The target was a flavodoxin family protein from Agathobaculum sp., possibly a single domain of it.

Target sequence: MDIKKVTGVYFSPAGSTKTVVETTVDELARLFKAECRYISLNTPSDRAQEYQFTPDELVVFGCPVYAGRLPNKISPDFARCLHGEGTPAVALVTYGGRAYDNALAEMCELLTKNNFKPAAGG

Its site comprised a helical face running from Thr19 to Phe32, strand residues including Leu92, Val93 and Thr94, and the neighboring Tyr95, Tyr100 and Asp101. The binder was a helical minibinder of 91 residues.

Starting binder sequence: SELTWRRIVMAGLLGQLIADDESGASEAEVRAYLARQGLRRNPSAQRMLELLRRHNRRARRRGKSPESSDWTPAEIRALRRELRRGLERVR

Structure prediction before any mutation:
Amino acid sequence: MDIKKVTGVYFSPAGSTKTVVETTVDELARLFKAECRYISLNTPSDRAQEYQFTPDELVVFGCPVYAGRLPNKISPDFARCLHGEGTPAVALVTYGGRAYDNALAEMCELLTKNNFKPAAGG
Amino acid sequence: SELTWRRIVMAGLLGQLIADDESGASEAEVRAYLARQGLRRNPSAQRMLELLRRHNRRARRRGKSPESSDWTPAEIRALRRELRRGLERVR
Repeated sequence: MDIKKVTGVYFSPAGSTKTVVETTVDELARLFKAECRYISLNTPSDRAQEYQFTPDELVVFGCPVYAGRLPNKISPDFARCLHGEGTPAVALVTYGGRAYDNALAEMCELLTKNNFKPAAGG
Repeated sequence: SELTWRRIVMAGLLGQLIADDESGASEAEVRAYLARQGLRRNPSAQRMLELLRRHNRRARRRGKSPESSDWTPAEIRALRRELRRGLERVR
């Protein structure tokens, strides 16, 4: 596995998820001497596009947790617009507290169905 | 390689520690997380936790909500330094 690019992908209306994802991406990109980029999915226009990732990318996904789950409007958009190709992934969920395990599992299922290889985060 | 994958896993564990702090997880919840992940004695996890505690005290004195990030550039640099060290220590 030779990581040539580390990409952060986040829904972050309040900005905290963005901070977590970008910090993690920056240090992974530095460690792997890889290209670094960020994709905000905050708006419906952002999510109307499709994003294809490659096997030599590492993608760090970030999303807040609403009521123990991924936001209802956001998870279908993620499922539709994010496409991997055996792409390694990290999932980070903010506002997880006592209930974040369900949201993390939901994100990992979505990523697996979309041809990512999520690392265990929980 | 196996080392690459272990570093990706560690990034997820340490990144989620930061994410838990932004979400207002209690100190007991964070300690339980560290114990479950085998990070109780990890030097980078411990130093990151101390940085997060200092940040939380500042944010609360200013009345900021847990969901609203108020990290100073210096705090972000310190977190990034400890995250980097934690990733580099993976064997």

All structures and changes in binding described here were computed, and none was measured.

Round 1 put asparagine in place of Asp20, a residue of the binder's first helix that only grazed target Tyr100. The modelled interaction became stronger. Asn20 lay against the tyrosine ring, probably because a neutral amide is easier to shield from water than a carboxylate. This design became the running best.

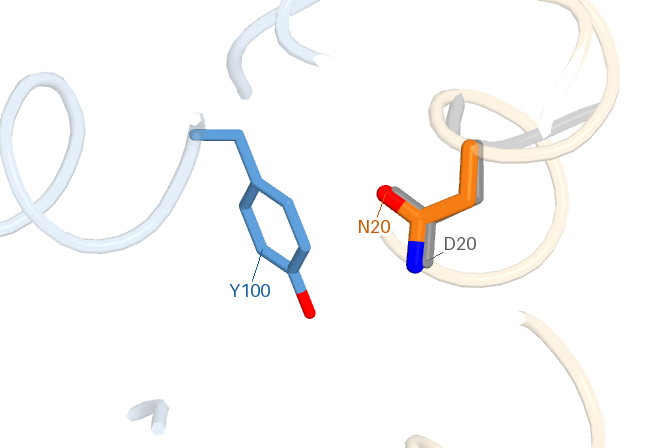
Asparagine in place of binder Asp20 beside target Tyr100, with the old side chain gray, the new one orange and target residues blue. Here and below, any dashes link polar atoms that lie close in one sampled model; the text counts only contacts that most of the models share.

Round 2 combined phenylalanine in place of Ser1, which brushed target Met1, with glutamine in place of Leu83, which rested on target Thr23 and Glu27 from the fourth helix. The modelled interaction was much weaker, and no reliable binding arrangement emerged. A polar group may have suited the leucine's position poorly, but the two effects could not be separated.

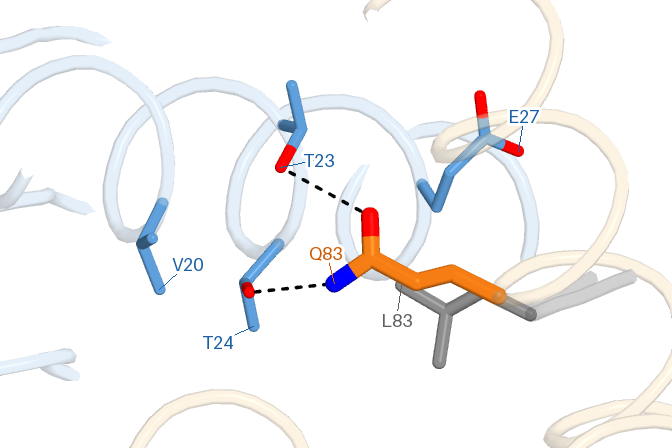
Glutamine in place of binder Leu83, with target Val20, Thr23, Thr24 and Glu27.

Round 3 placed histidine at Ala11, which contacted target Leu28, and valine at Asn20, which contacted target Tyr100. Together they greatly weakened the modelled interaction. Both contacts persisted, but the binder shifted, and its Gln16 and Ser23 lost their hydrogen bonds to the backbone of target Val93 and Tyr95. The bulky histidine may have displaced the helix, although valine could also have contributed.

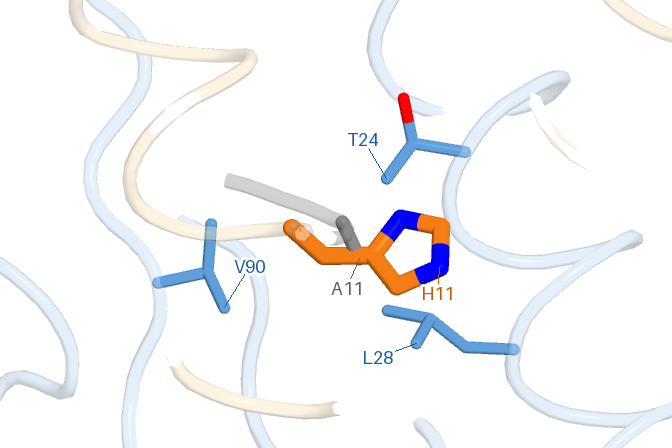
Histidine in place of binder Ala11, with target Thr24, Leu28 and Val90.

Round 4 tested glutamine in place of Arg7, a first-helix residue lying against target Leu31. A much weaker modelled interaction resulted. Gln7 still reached Leu31, while hydrogen bonds from binder Ser23 to target Tyr95 and from binder Arg36 to target Tyr100 disappeared. The local contact did not explain these distant losses.

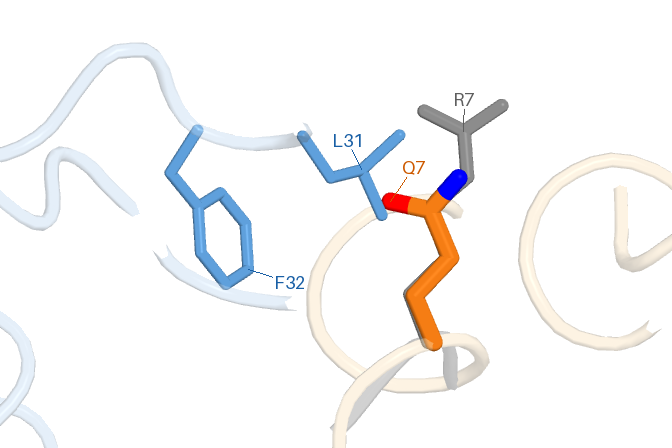
Glutamine in place of binder Arg7, with target Leu31 and Phe32.

Round 5 introduced methionine in place of Glu22, which had marginal contact with target Ser16, Val20 and Tyr95. The modelled interaction strengthened. Met22 settled against target Thr19, where a flexible nonpolar chain plausibly fitted better than a charge. The gain came even though binder Arg36 lost its links to target Tyr100 and Asp101, and Met22 joined Asn20 in the running best.

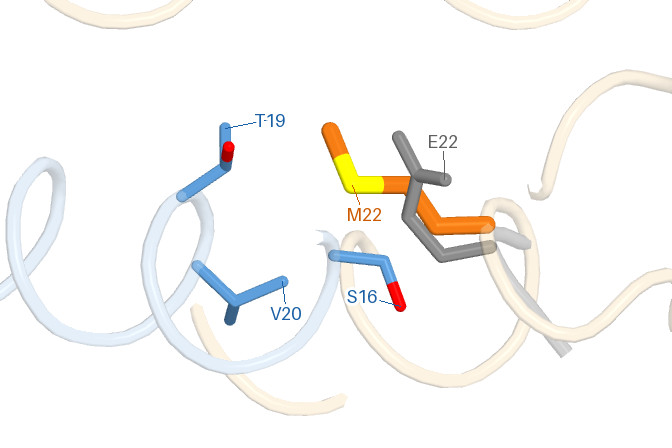
Methionine in place of binder Glu22, with target Ser16, Thr19 and Val20.

Round 6 put isoleucine in place of Ala11, the small neighbor of target Leu28. This made the modelled interaction far weaker. Ile11 touched target Thr24 as well as Leu28, and binder Arg36 regained its links, but binder Arg84 and Leu87 no longer rested on target Glu27. As with histidine, the larger side chain may have wedged the helices apart.

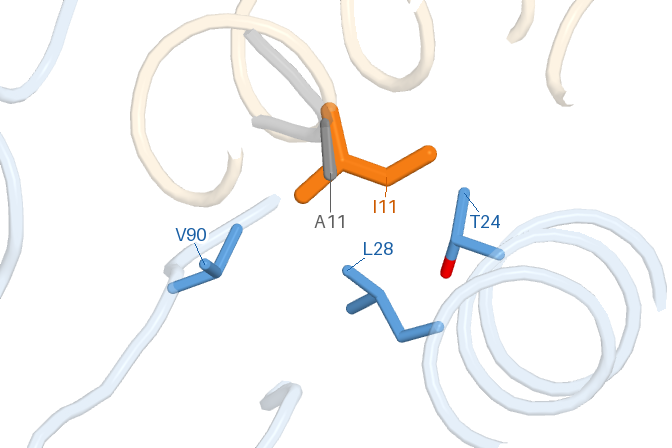
Isoleucine in place of binder Ala11, with target Thr24, Leu28 and Val90.

Round 7 paired asparagine in place of Gly15, which skimmed target Val20, Thr24 and Leu92, with glycine in place of Ser23, which lay against target Tyr95 and hydrogen-bonded to its backbone. The modelled interaction weakened sharply. Asn15 formed a hydrogen bond with Thr24 and touched Leu92, but Gly23 lost the serine's bond, and binder Gln16, Ala19 and Met22 each gave up contact. Crowding at position 15, the missing hydroxyl, or both could have been responsible.

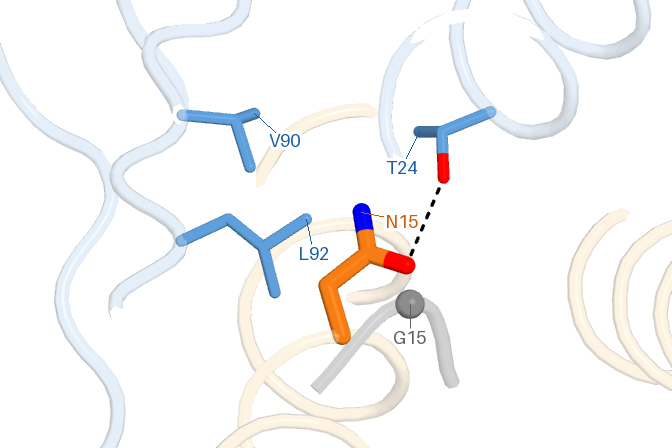
Asparagine in place of binder Gly15, with target Thr24, Val90 and Leu92.

In round 8, asparagine replaced Arg84, which formed a salt bridge with target Glu27 while lying near the like-charged target Arg30. The modelled interaction became much weaker. The short, neutral Asn84 scarcely reached either residue, suggesting that the salt bridge and the long chain's contact outweighed any repulsion.

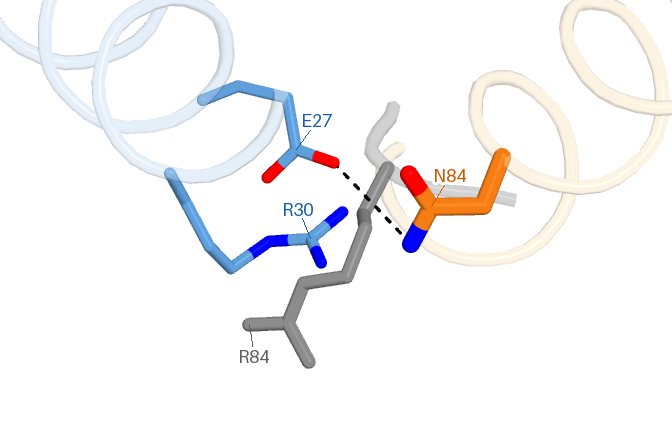
Asparagine in place of binder Arg84, with target Glu27 and Arg30.

Round 9 brought proline in place of Gly15, close to target Val20, Thr24 and Leu92, and alanine in place of Leu83, which contacted target Thr23 and Glu27. The modelled interaction fell away steeply, and the binder could not be placed with confidence. Proline tends to disrupt helices and alanine removes most of leucine's nonpolar surface, so either substitution could have done the damage.

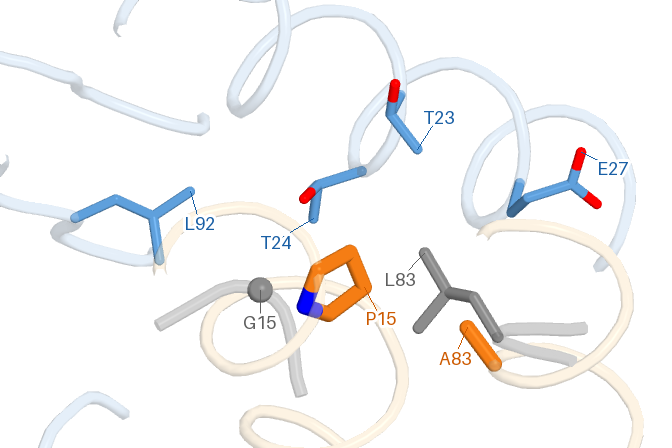
Proline in place of binder Gly15 and alanine in place of Leu83, laid onto the earlier design's pose, with target Thr23, Thr24, Glu27 and Leu92.

Round 10 tried glycine in place of Ala19, whose methyl group met target Val20. The result was a far weaker modelled interaction. Gly19 made a backbone hydrogen bond with target Tyr95, but the Val20 contact vanished and binder Gln16 left target Tyr100. The methyl probably filled a small space while also steadying the helix.

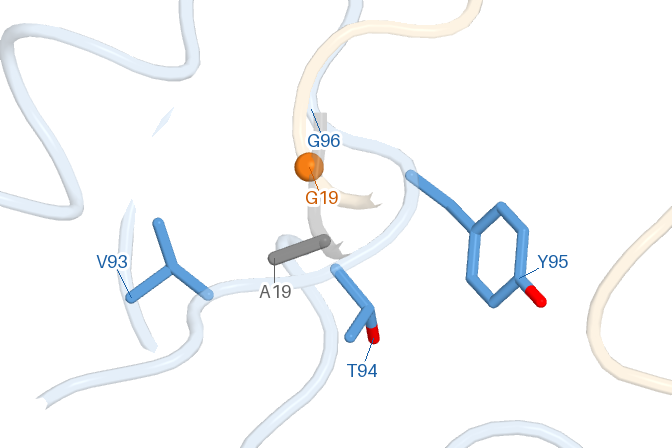
Glycine in place of binder Ala19, with the old binder laid onto the new pose, near target Val93, Thr94, Tyr95 and Gly96.

Round 11 again put glutamine in place of Arg7, next to target Leu31, now with serine in place of Thr72, a loop residue without persistent target contact. The modelled interaction grew stronger. Gln7 touched target Phe32 as well as Leu31, and binder Arg36 recovered its hydrogen bond to target Tyr100. Glutamine alone had fared badly in round 4, before Met22 was present, so the difference could have reflected Ser72, Met22 or their combination with Gln7. Both substitutions entered the running best.

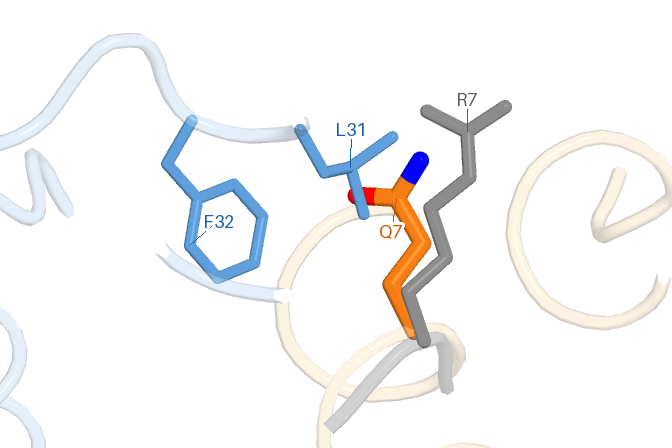
Glutamine in place of binder Arg7, shown with target Leu31 and Phe32.

Round 12 used alanine in place of Leu87, a fourth-helix residue resting on target Glu27 and Leu31. The modelled interaction was greatly weakened, leaving no dependable model of the complex. Leucine's length was probably needed to cover Leu31 and the hydrocarbon part of Glu27.

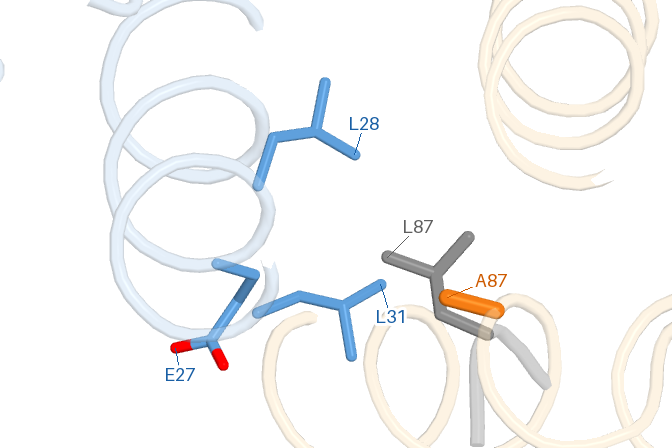
Alanine in place of binder Leu87, with target Glu27, Leu28 and Leu31.

Round 13 placed isoleucine at Ala19, opposite target Val20. The modelled interaction weakened. Ile19 reached target Thr17, Val20, Val93 and Thr94, yet binder Met22 lost target Thr19. Together with the glycine result, this suggested a space that suited a methyl group better than either a larger chain or none.

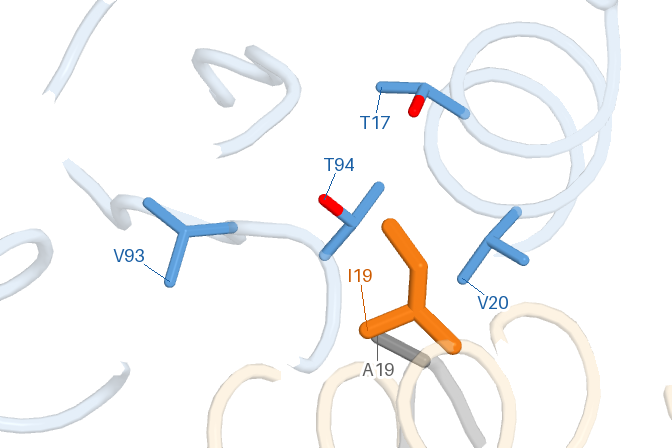
Isoleucine in place of binder Ala19, with target Thr17, Val20, Val93 and Thr94.

Round 14 combined tyrosine in place of Ser1, which grazed target Met1, with glycine in place of Glu29, a second-helix residue in slight contact with target Arg98. The modelled interaction was far weaker, and the binder's placement was uncertain. The slight original contacts did not account for this, although glycine may have loosened the helix or the ring may have fitted poorly.

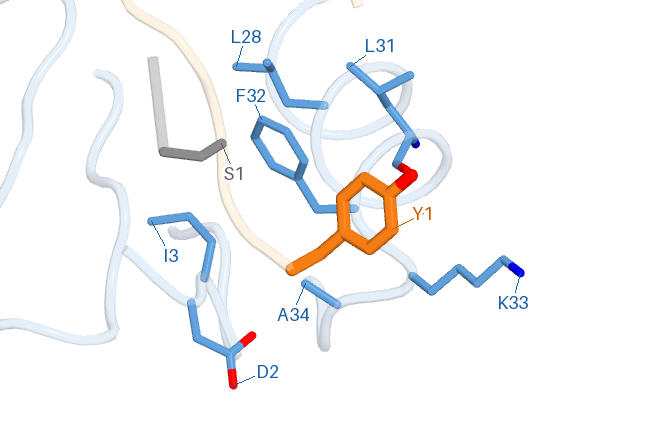
Tyrosine in place of binder Ser1, laid onto the earlier design's pose, with target residues including Ile3, Leu31 and Phe32.

Round 15 put tyrosine in place of Leu13, a first-helix residue that hardly reached target Ala120. A weaker modelled interaction followed. Tyr13 made fuller contact with Ala120, but binder Ile76 lost target Thr19, perhaps because the ring altered how the binder's helices sat.

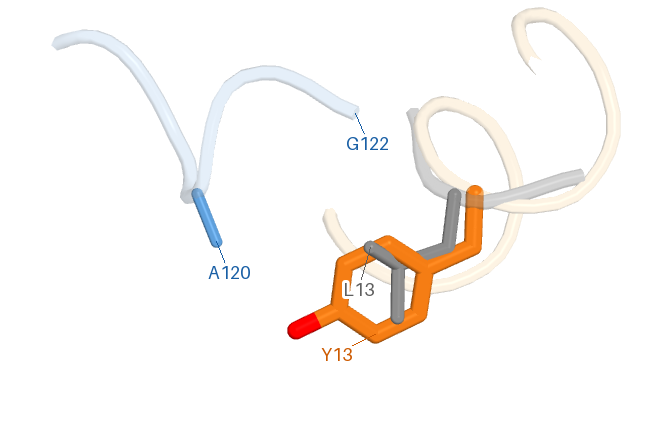
Tyrosine in place of binder Leu13, with target Ala120 and Gly122.

Round 16 tested arginine in place of the same Leu13, near target Ala120. The modelled interaction again became weaker. Arg13 found no lasting partner, and binder Ala19, Met22 and Ser23 lost their respective links to target Val20, Thr19 and Tyr95. Both replacements suggested that leucine helped to position the helix despite touching little of the target.

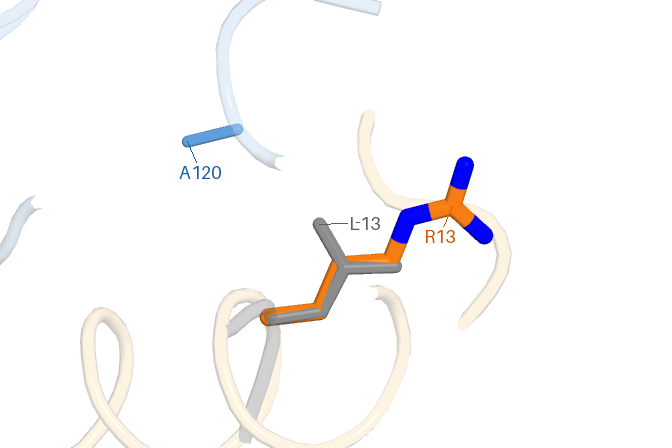
Arginine in place of binder Leu13, with target Ala120.

The best design overall came from round 11 and carried Gln7, Asn20, Met22 and Ser72. Its modelled interaction was much stronger than that of the starting binder, and its interface was predicted with confidence.

Final binder sequence: SELTWRQIVMAGLLGQLIANDMSGASEAEVRAYLARQGLRRNPSAQRMLELLRRHNRRARRRGKSPESSDWSPAEIRALRRELRRGLERVR

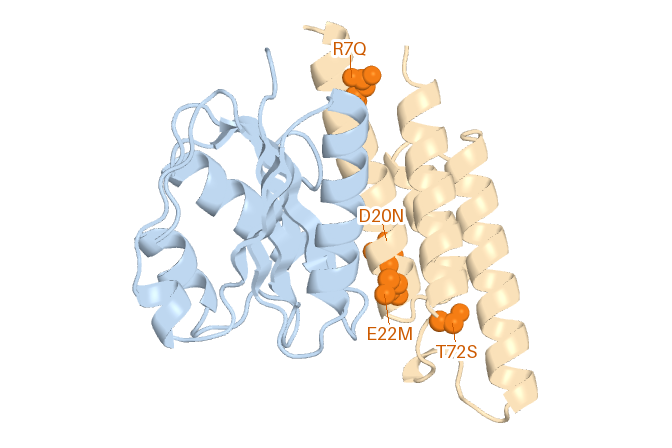
The whole final complex, with the target pale blue, the binder pale orange and side chains that differ from the start as orange spheres.

The predictions favored a binder that held this target chiefly through its first and fourth helices. In the first, Thr4, Trp5 and Ile8 covered nonpolar target residues including Met1, Phe32 and Leu58, although these positions were never varied. Alanine was preferred at 11 and 19, facing target Leu28 and Val20, as were leucine at 13, a neutral amide at 20 beside target Tyr95 and Tyr100, and methionine at 22 against target Thr19. Binder Gln16 and Ser23 supplied hydrogen bonds to the target backbone. In the fourth helix, the favored design used Arg80 and Arg84 against the acidic patch of target Asp26 and Glu27, with leucines at 83 and 87 covering the adjacent surface. Support for Gly15, Ser23 and Leu83 came only from paired substitutions, and the value of Gln7 depended on context. The predictions argued against adding bulk at 11 or 19, removing the methyl at 19, and shortening Arg84 or Leu87.